Designing a minibinder against a DUF192 domain-containing protein

A tryptophan lies on a loop of this DUF192 domain-containing protein, next to a phenylalanine and a cysteine. That loop, its neighbors and a nearby helix form the site addressed here by a 64-residue minibinder. All structures are computed, not measured, so every effect on binding should be read as a prediction.

Target sequence: MIYVKPDRRLTPLLCAALCAATMSLATSGAAAQGVPQNLPTVKLSAGMHQIQAMVAATPSQRQTGLMYRKDMAQHEGMLFIFEQPTQQCFWMRNTLLPLSIAFIADDGTVVNTDEMKPQTDESHCSAKPVRFVLEMNQGWFDKKGVKPGAKIAGAPFNTR

Starting binder sequence: GYFIDLDIDFDSYTKEELERQLAQLEEALAELIERLENGDPNAEEMIRDTKKMIEKIIEQLKKF

The binder has an N-terminal loop followed by two helices. In the starting model, its first three residues make backbone hydrogen bonds to target W91, R62 and C89, respectively. Helix 1 runs past target Q84, P59 and S60, and helix 2 meets target Q63 and R93. All mutations are in the binder, and each variant is made from and compared with the parent, the best design up to that point.

1. R20→N replaces a helix 1 arginine that hydrogen bonds to target Q84. The variant scores far above the starting design and becomes the parent. N20 packs against Q84 and hydrogen bonds to the backbone of target P85. The binder also shifts, bringing its Q21 and Q24 against target T86, and Q24 against target F82, while giving up a few contacts elsewhere. The shorter side chain probably lets the helix settle closer to this loop.

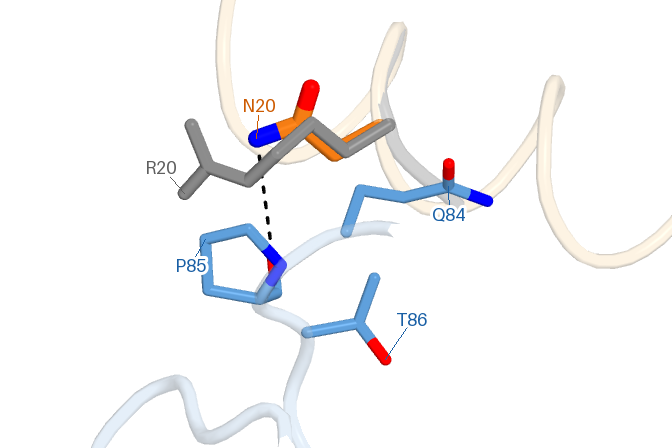
R20→N beside target Q84, P85 and T86, with the old binder laid onto the new pose, the old side chain gray, the new one orange and target residues blue. The close-ups each come from a single predicted structure, whose polar contacts are dashed; only those that persist from model to model count as bonds in the text.

2. Y2→I changes a loop tyrosine that packs against target R62, F82 and F90 and shares a backbone hydrogen bond with R62. The result falls far below the parent, and no reliable binding arrangement emerges. Losing the broad ring may leave this parent poorly anchored, but there are no dependable contacts to confirm it.

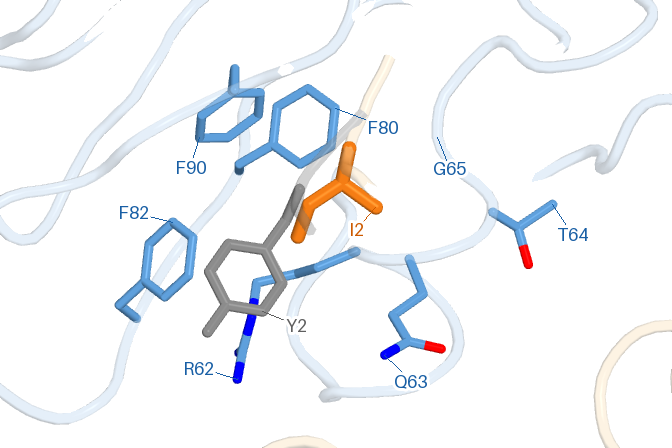
Y2→I with target residues including R62, F82 and F90.

3. F3→L + A23→R + A28→I alters the loop and helix 1 together. F3 lies against target C89, F90, W91 and S123, while A23 touches target Q84 and A28 touches target P59. This variant scores far below the parent and cannot be placed on the target with confidence. Larger side chains could crowd the two alanine sites, although no single mutation can be blamed.

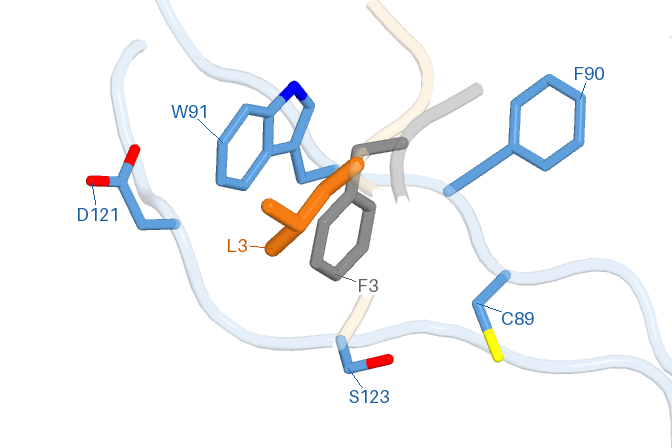
F3→L near target C89, F90, W91 and S123, with the variant laid onto the earlier pose.

4. E27→Y replaces a helix 1 glutamate that packs on target P59, forms a salt bridge with target R62 and sits near the like charge of target E83. It scores below the parent. The tyrosine packs on P59 and E83 but cannot form the salt bridge, and binder N20 loses its bond to target P85. These losses apparently outweigh any relief from charge repulsion.

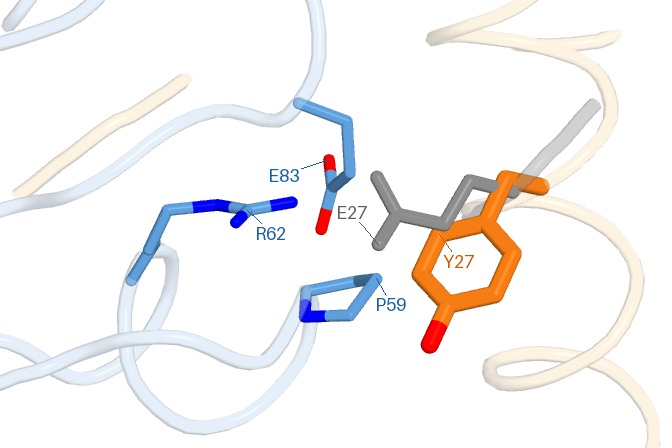
E27→Y among target P59, R62 and E83.

5. D5→A trims a loop aspartate that touches target C89 and hydrogen bonds to target S123. The variant lands far below the parent. Alanine only grazes target D121 and S123, and the binder shifts, losing contacts made by its N20, Q21 and Q24. Since a methyl group cannot accept a hydrogen bond, the result suggests that this polar link helps position the whole binder.

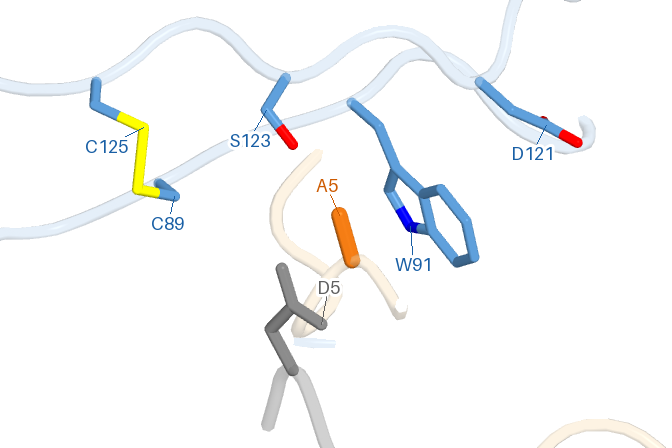
D5→A near target C89, D121 and S123.

6. Y2→Q puts a flexible amide in place of the ring that rests on target R62, F82 and F90. It scores far below the parent, with no trustworthy placement on the target. A polar side chain is probably a poor partner for the two phenylalanines.

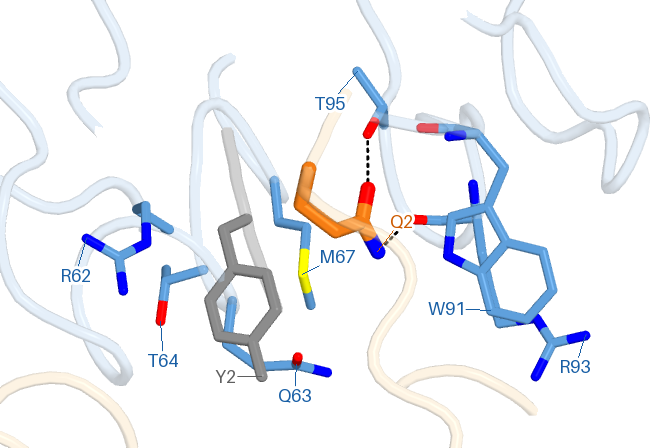
Y2→Q with target residues including R62, Q63 and W91.

7. E17→K reverses the charge of a helix 1 residue that only brushes target P129. The score is far below the parent's. K17 finds no stable partner, and the binder moves, breaking the contacts of its N20 and Q21 with target Q84, P85 and T86. The old residue's faint contact does not explain so large an effect.

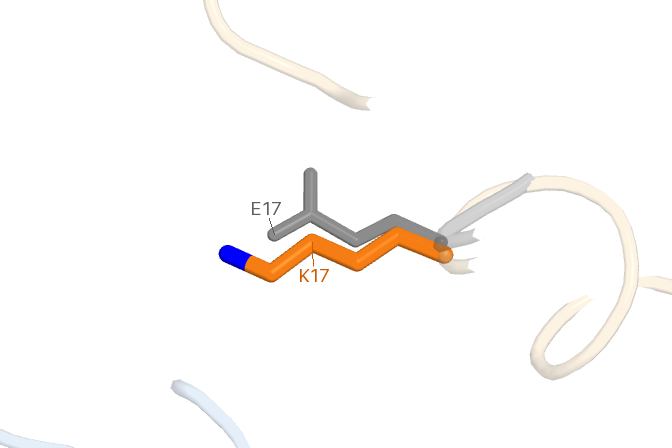
E17→K, with the old binder laid onto the new pose and no target residue close enough to draw.

8. D5→G + Y13→H + E17→K changes two loop residues that hydrogen bond to target S123 and Q87, respectively, plus the glutamate near target P129. The combination scores far below the parent. The binder adopts a different pose, in which G5 and H13 make no lasting contact and K17 just reaches target T86 and Q87. E17→K is costly alone, so the share of the other two is unknown.

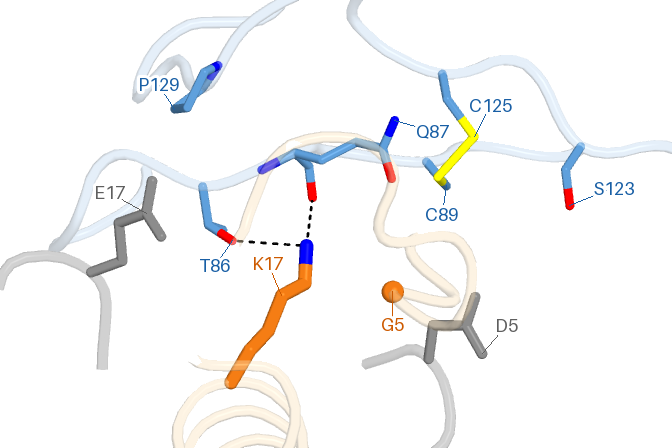
D5→G and E17→K near target T86, Q87, C89, S123 and P129.

9. E31→Q removes the charge from a helix 1 residue that hydrogen bonds to target T58 and S60 and packs on target P59 and S60. This variant comes in far below the parent. Glutamine keeps the hydrogen bonds but loses the packing, and the binder slips, separating its Y13 and N20 from their partners. A carboxylate may hold the hydroxyl and backbone groups here more firmly than a neutral amide.

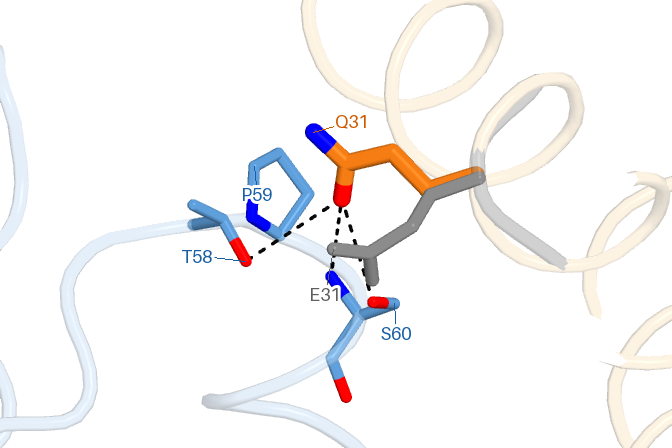
E31→Q beside target T58, P59 and S60, with the old binder laid onto the new pose.

10. F3→M + I8→V + Q21→R replaces the ring beside target F90 and W91, an isoleucine that skims target Q87 and C89, and a helix 1 glutamine that packs on target T86. The variant scores far below the parent. M3 retains the ring's contacts, but V8 and R21 have no steady partners, and a shift costs contacts at binder D5, Y13 and N20. The three effects cannot be separated here.

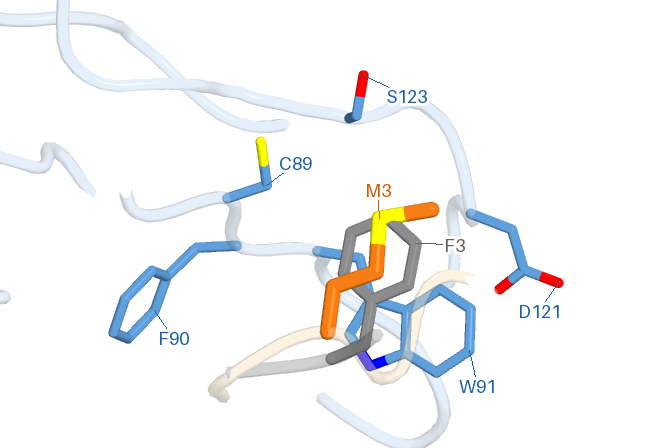
F3→M with target C89, F90, W91, D121 and S123.

11. E17→N + A28→R + E31→L changes three helix 1 residues: one lightly touching target P129, one packed on target P59, and one bonded to target T58 and S60. Together they score far below the parent and yield no convincing complex. Leucine cannot make the glutamate's hydrogen bonds and arginine may crowd P59, but neither explanation is isolated.

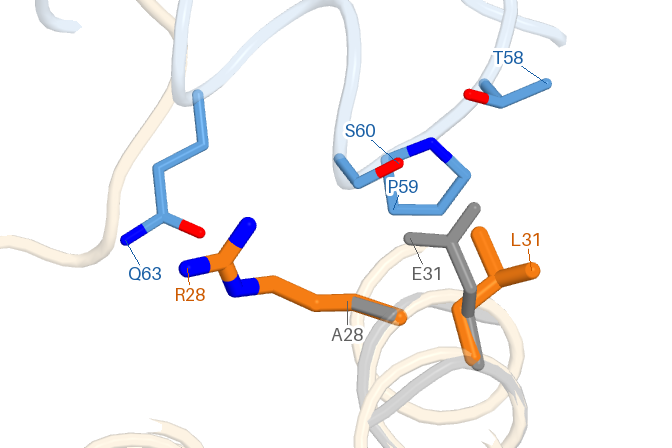
E31→L and A28→R near target T58, P59, S60 and Q63, with the variant laid onto the earlier pose.

12. F3→M now appears alone, replacing the ring against target C89, F90, W91 and S123. It scores far below the parent. Methionine touches the same four residues and keeps the backbone bond to C89, so local contacts do not explain the drop. The binder does shift, however, losing the bond from its N20 to target P85 and the salt bridge from its E27 to target R62.

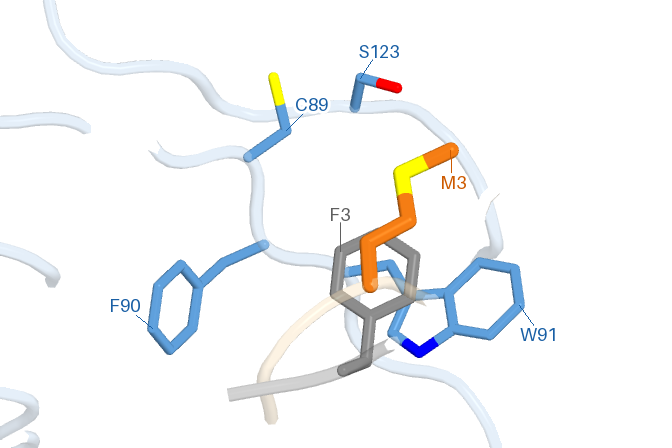
F3→M beside target C89, F90, W91 and S123, with the old binder laid onto the new pose.

13. G1→I + Y13→H + R35→T alters the terminal glycine whose backbone bonds to target W91, the tyrosine bonded to target Q87, and a helix 1 arginine resting on target S60. The outcome is far below the parent, and the binder's position is uncertain. A branched first residue might obstruct backbone pairing, though either of the other mutations could be responsible.

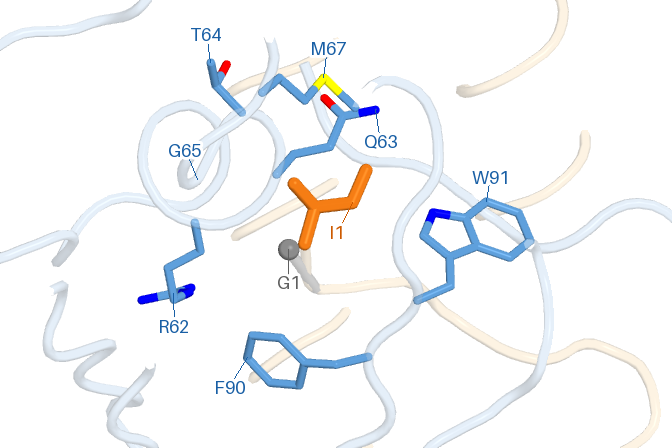
G1→I with target residues including R62, F90 and W91.

14. F3→K puts a long, charged side chain where the ring meets target C89, F90, W91 and S123. The variant scores above the parent and replaces it. K3 keeps the backbone bond to C89 and still packs on the other three, while adding hydrogen bonds to S123 and the backbone of target D121. Binder E31 loses its bond to target T58. Lysine probably suits this site because its carbon chain lies along the aromatic residues while its amino group makes bonds that methionine and leucine cannot.

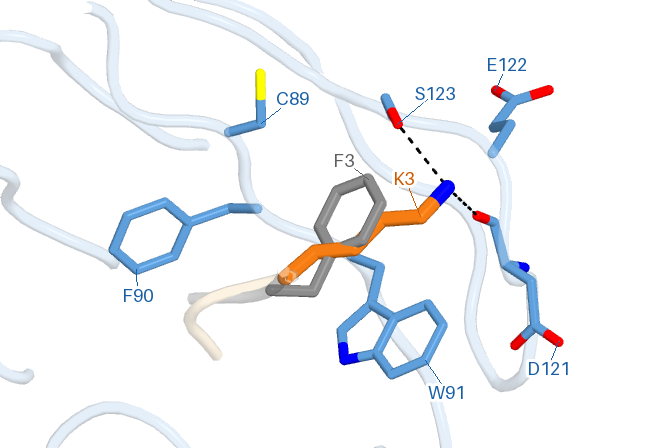
F3→K among target F90, W91, D121 and S123, with the old binder laid onto the new pose.

15. I33→E introduces a charge at a helix 1 position with no regular target contact. It scores about level with the parent, which is retained. The glutamate also stays clear of the target, presumably explaining the lack of change.

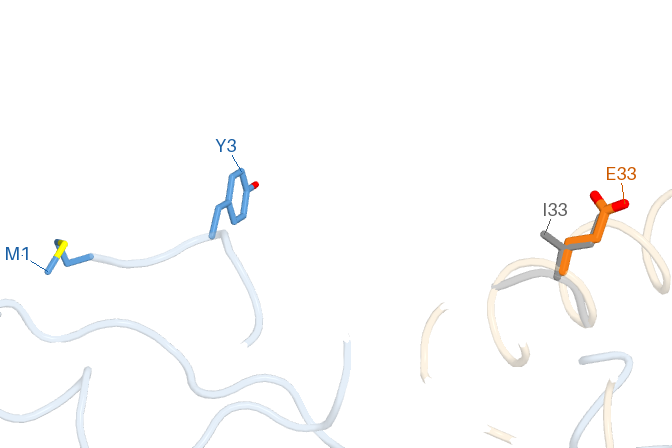
I33→E with target M1 and Y3.

16. E45→D shortens a helix 2 glutamate that only just touches target R93. The score is essentially unchanged, and the mutation is not carried forward. Aspartate makes no steady contact, suggesting that the original touch contributes little in this parent.

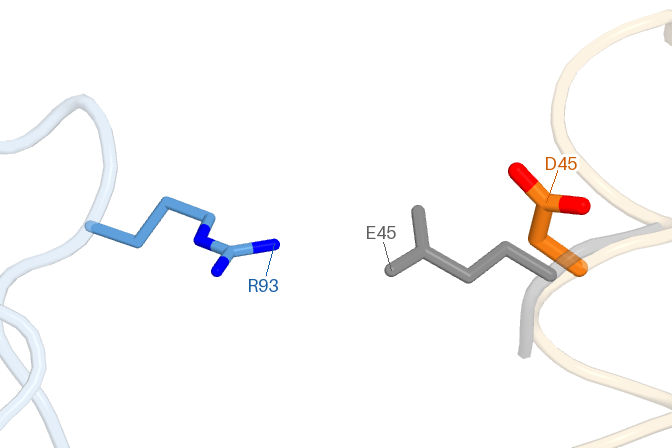
E45→D near target R93.

17. Y2→I is made in the parent carrying K3, where the tyrosine still packs on target R62, F82 and F90. The variant scores far below that parent. Isoleucine reaches the same three residues and adds a backbone bond to target W91, but the binder shifts. Its D5 loses target C89 and S123, and its I8 loses C89, so the cost may lie farther along the loop.

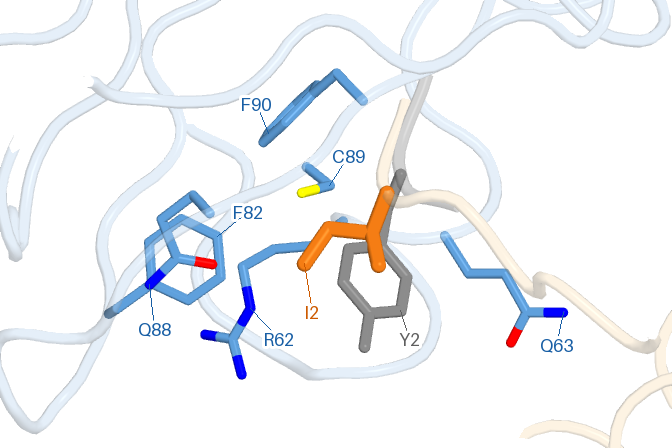
Y2→I beside target R62, Q63, F82 and F90.

18. Y13→W + L32→F + M46→L changes the loop tyrosine bonded to target Q87, a helix 1 leucine with no steady contact, and a helix 2 methionine packed on target Q63. This combination scores above the parent, and all three mutations are kept. W13 packs on Q87, F32 reaches target P59 and Q63, and L46 stays against Q63. Binder E45 gains a salt bridge to target R93, while binder E27 loses its bridge to R62 and Q24 its bond to T86. Added nonpolar packing plausibly helps, but no one mutation can take the credit.

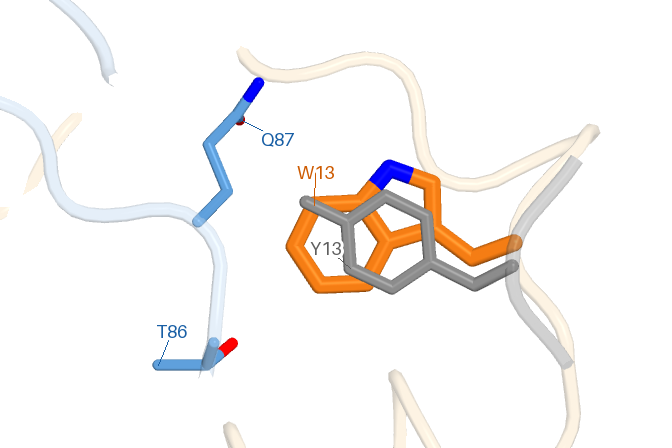
Y13→W beside target T86 and Q87.

19. Y2→I is made in the parent carrying W13, F32 and L46, again removing the ring from target R62, F82 and F90. It scores about the same as the parent, and tyrosine stays. I2 preserves the backbone bond and all three packing partners and also touches target Q63. The added packing elsewhere may now hold the binder well enough to tolerate a smaller residue, showing how a mutation's effect can depend on its background.

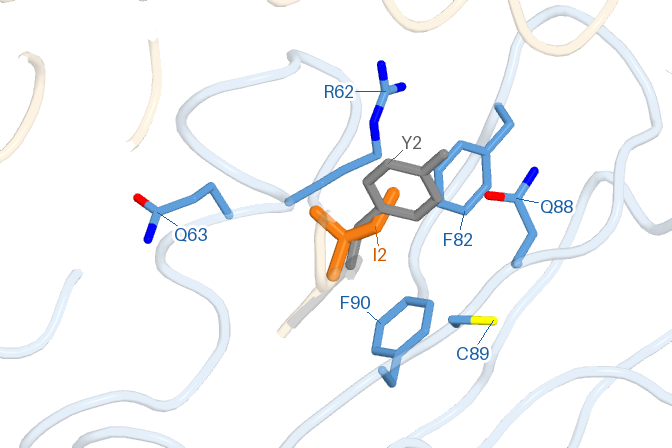
Y2→I among target R62, Q63, F82 and F90.

The best design is variant 18, which carries F3→K + Y13→W + R20→N + L32→F + M46→L. It scores far above the starting design, and its interface is predicted with confidence.

Final binder sequence: GYKIDLDIDFDSWTKEELENQLAQLEEALAEFIERLENGDPNAEELIRDTKKMIEKIIEQLKKF

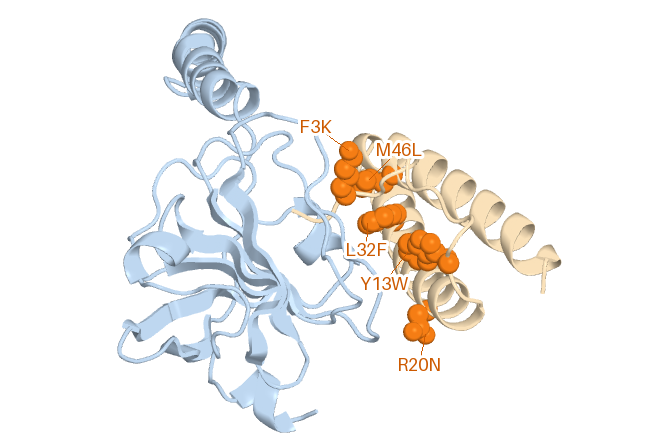
The final complex, with the target pale blue, the binder pale orange and side chains that differ from the start shown as orange spheres.

Against this target, the predictions favor an N-terminal loop that pairs through its backbone with target W91, R62 and C89. Binder position 2 calls for a nonpolar surface against target F82 and F90, with tyrosine the dependable choice and isoleucine tolerated only in the most improved background. Position 3 does best with lysine, which combines packing on target F90 and W91 with hydrogen bonds to target D121 and S123. Aspartate at position 5 supplies another bond to S123.

Along helix 1, the models favor a short amide at binder position 20 for target Q84 and P85, supported by binder Q21 and Q24 near target T86 and F82. Binder A28 and E31 meet target P59 and S60. Aromatic residues at binder positions 13 and 32 and leucine at 46 are favored as a set, covering target Q87, P59 and Q63. Positions 33 and 45 tolerate the substitutions tried.

The predictions argue against glutamine at binder position 2, methionine at 3, alanine at 5, lysine at 17, tyrosine at 27 and glutamine at 31. Several of these mutations also break the bond from binder N20 to target P85, so a side chain that fits locally must still be judged by what it does to the rest of the modeled interface.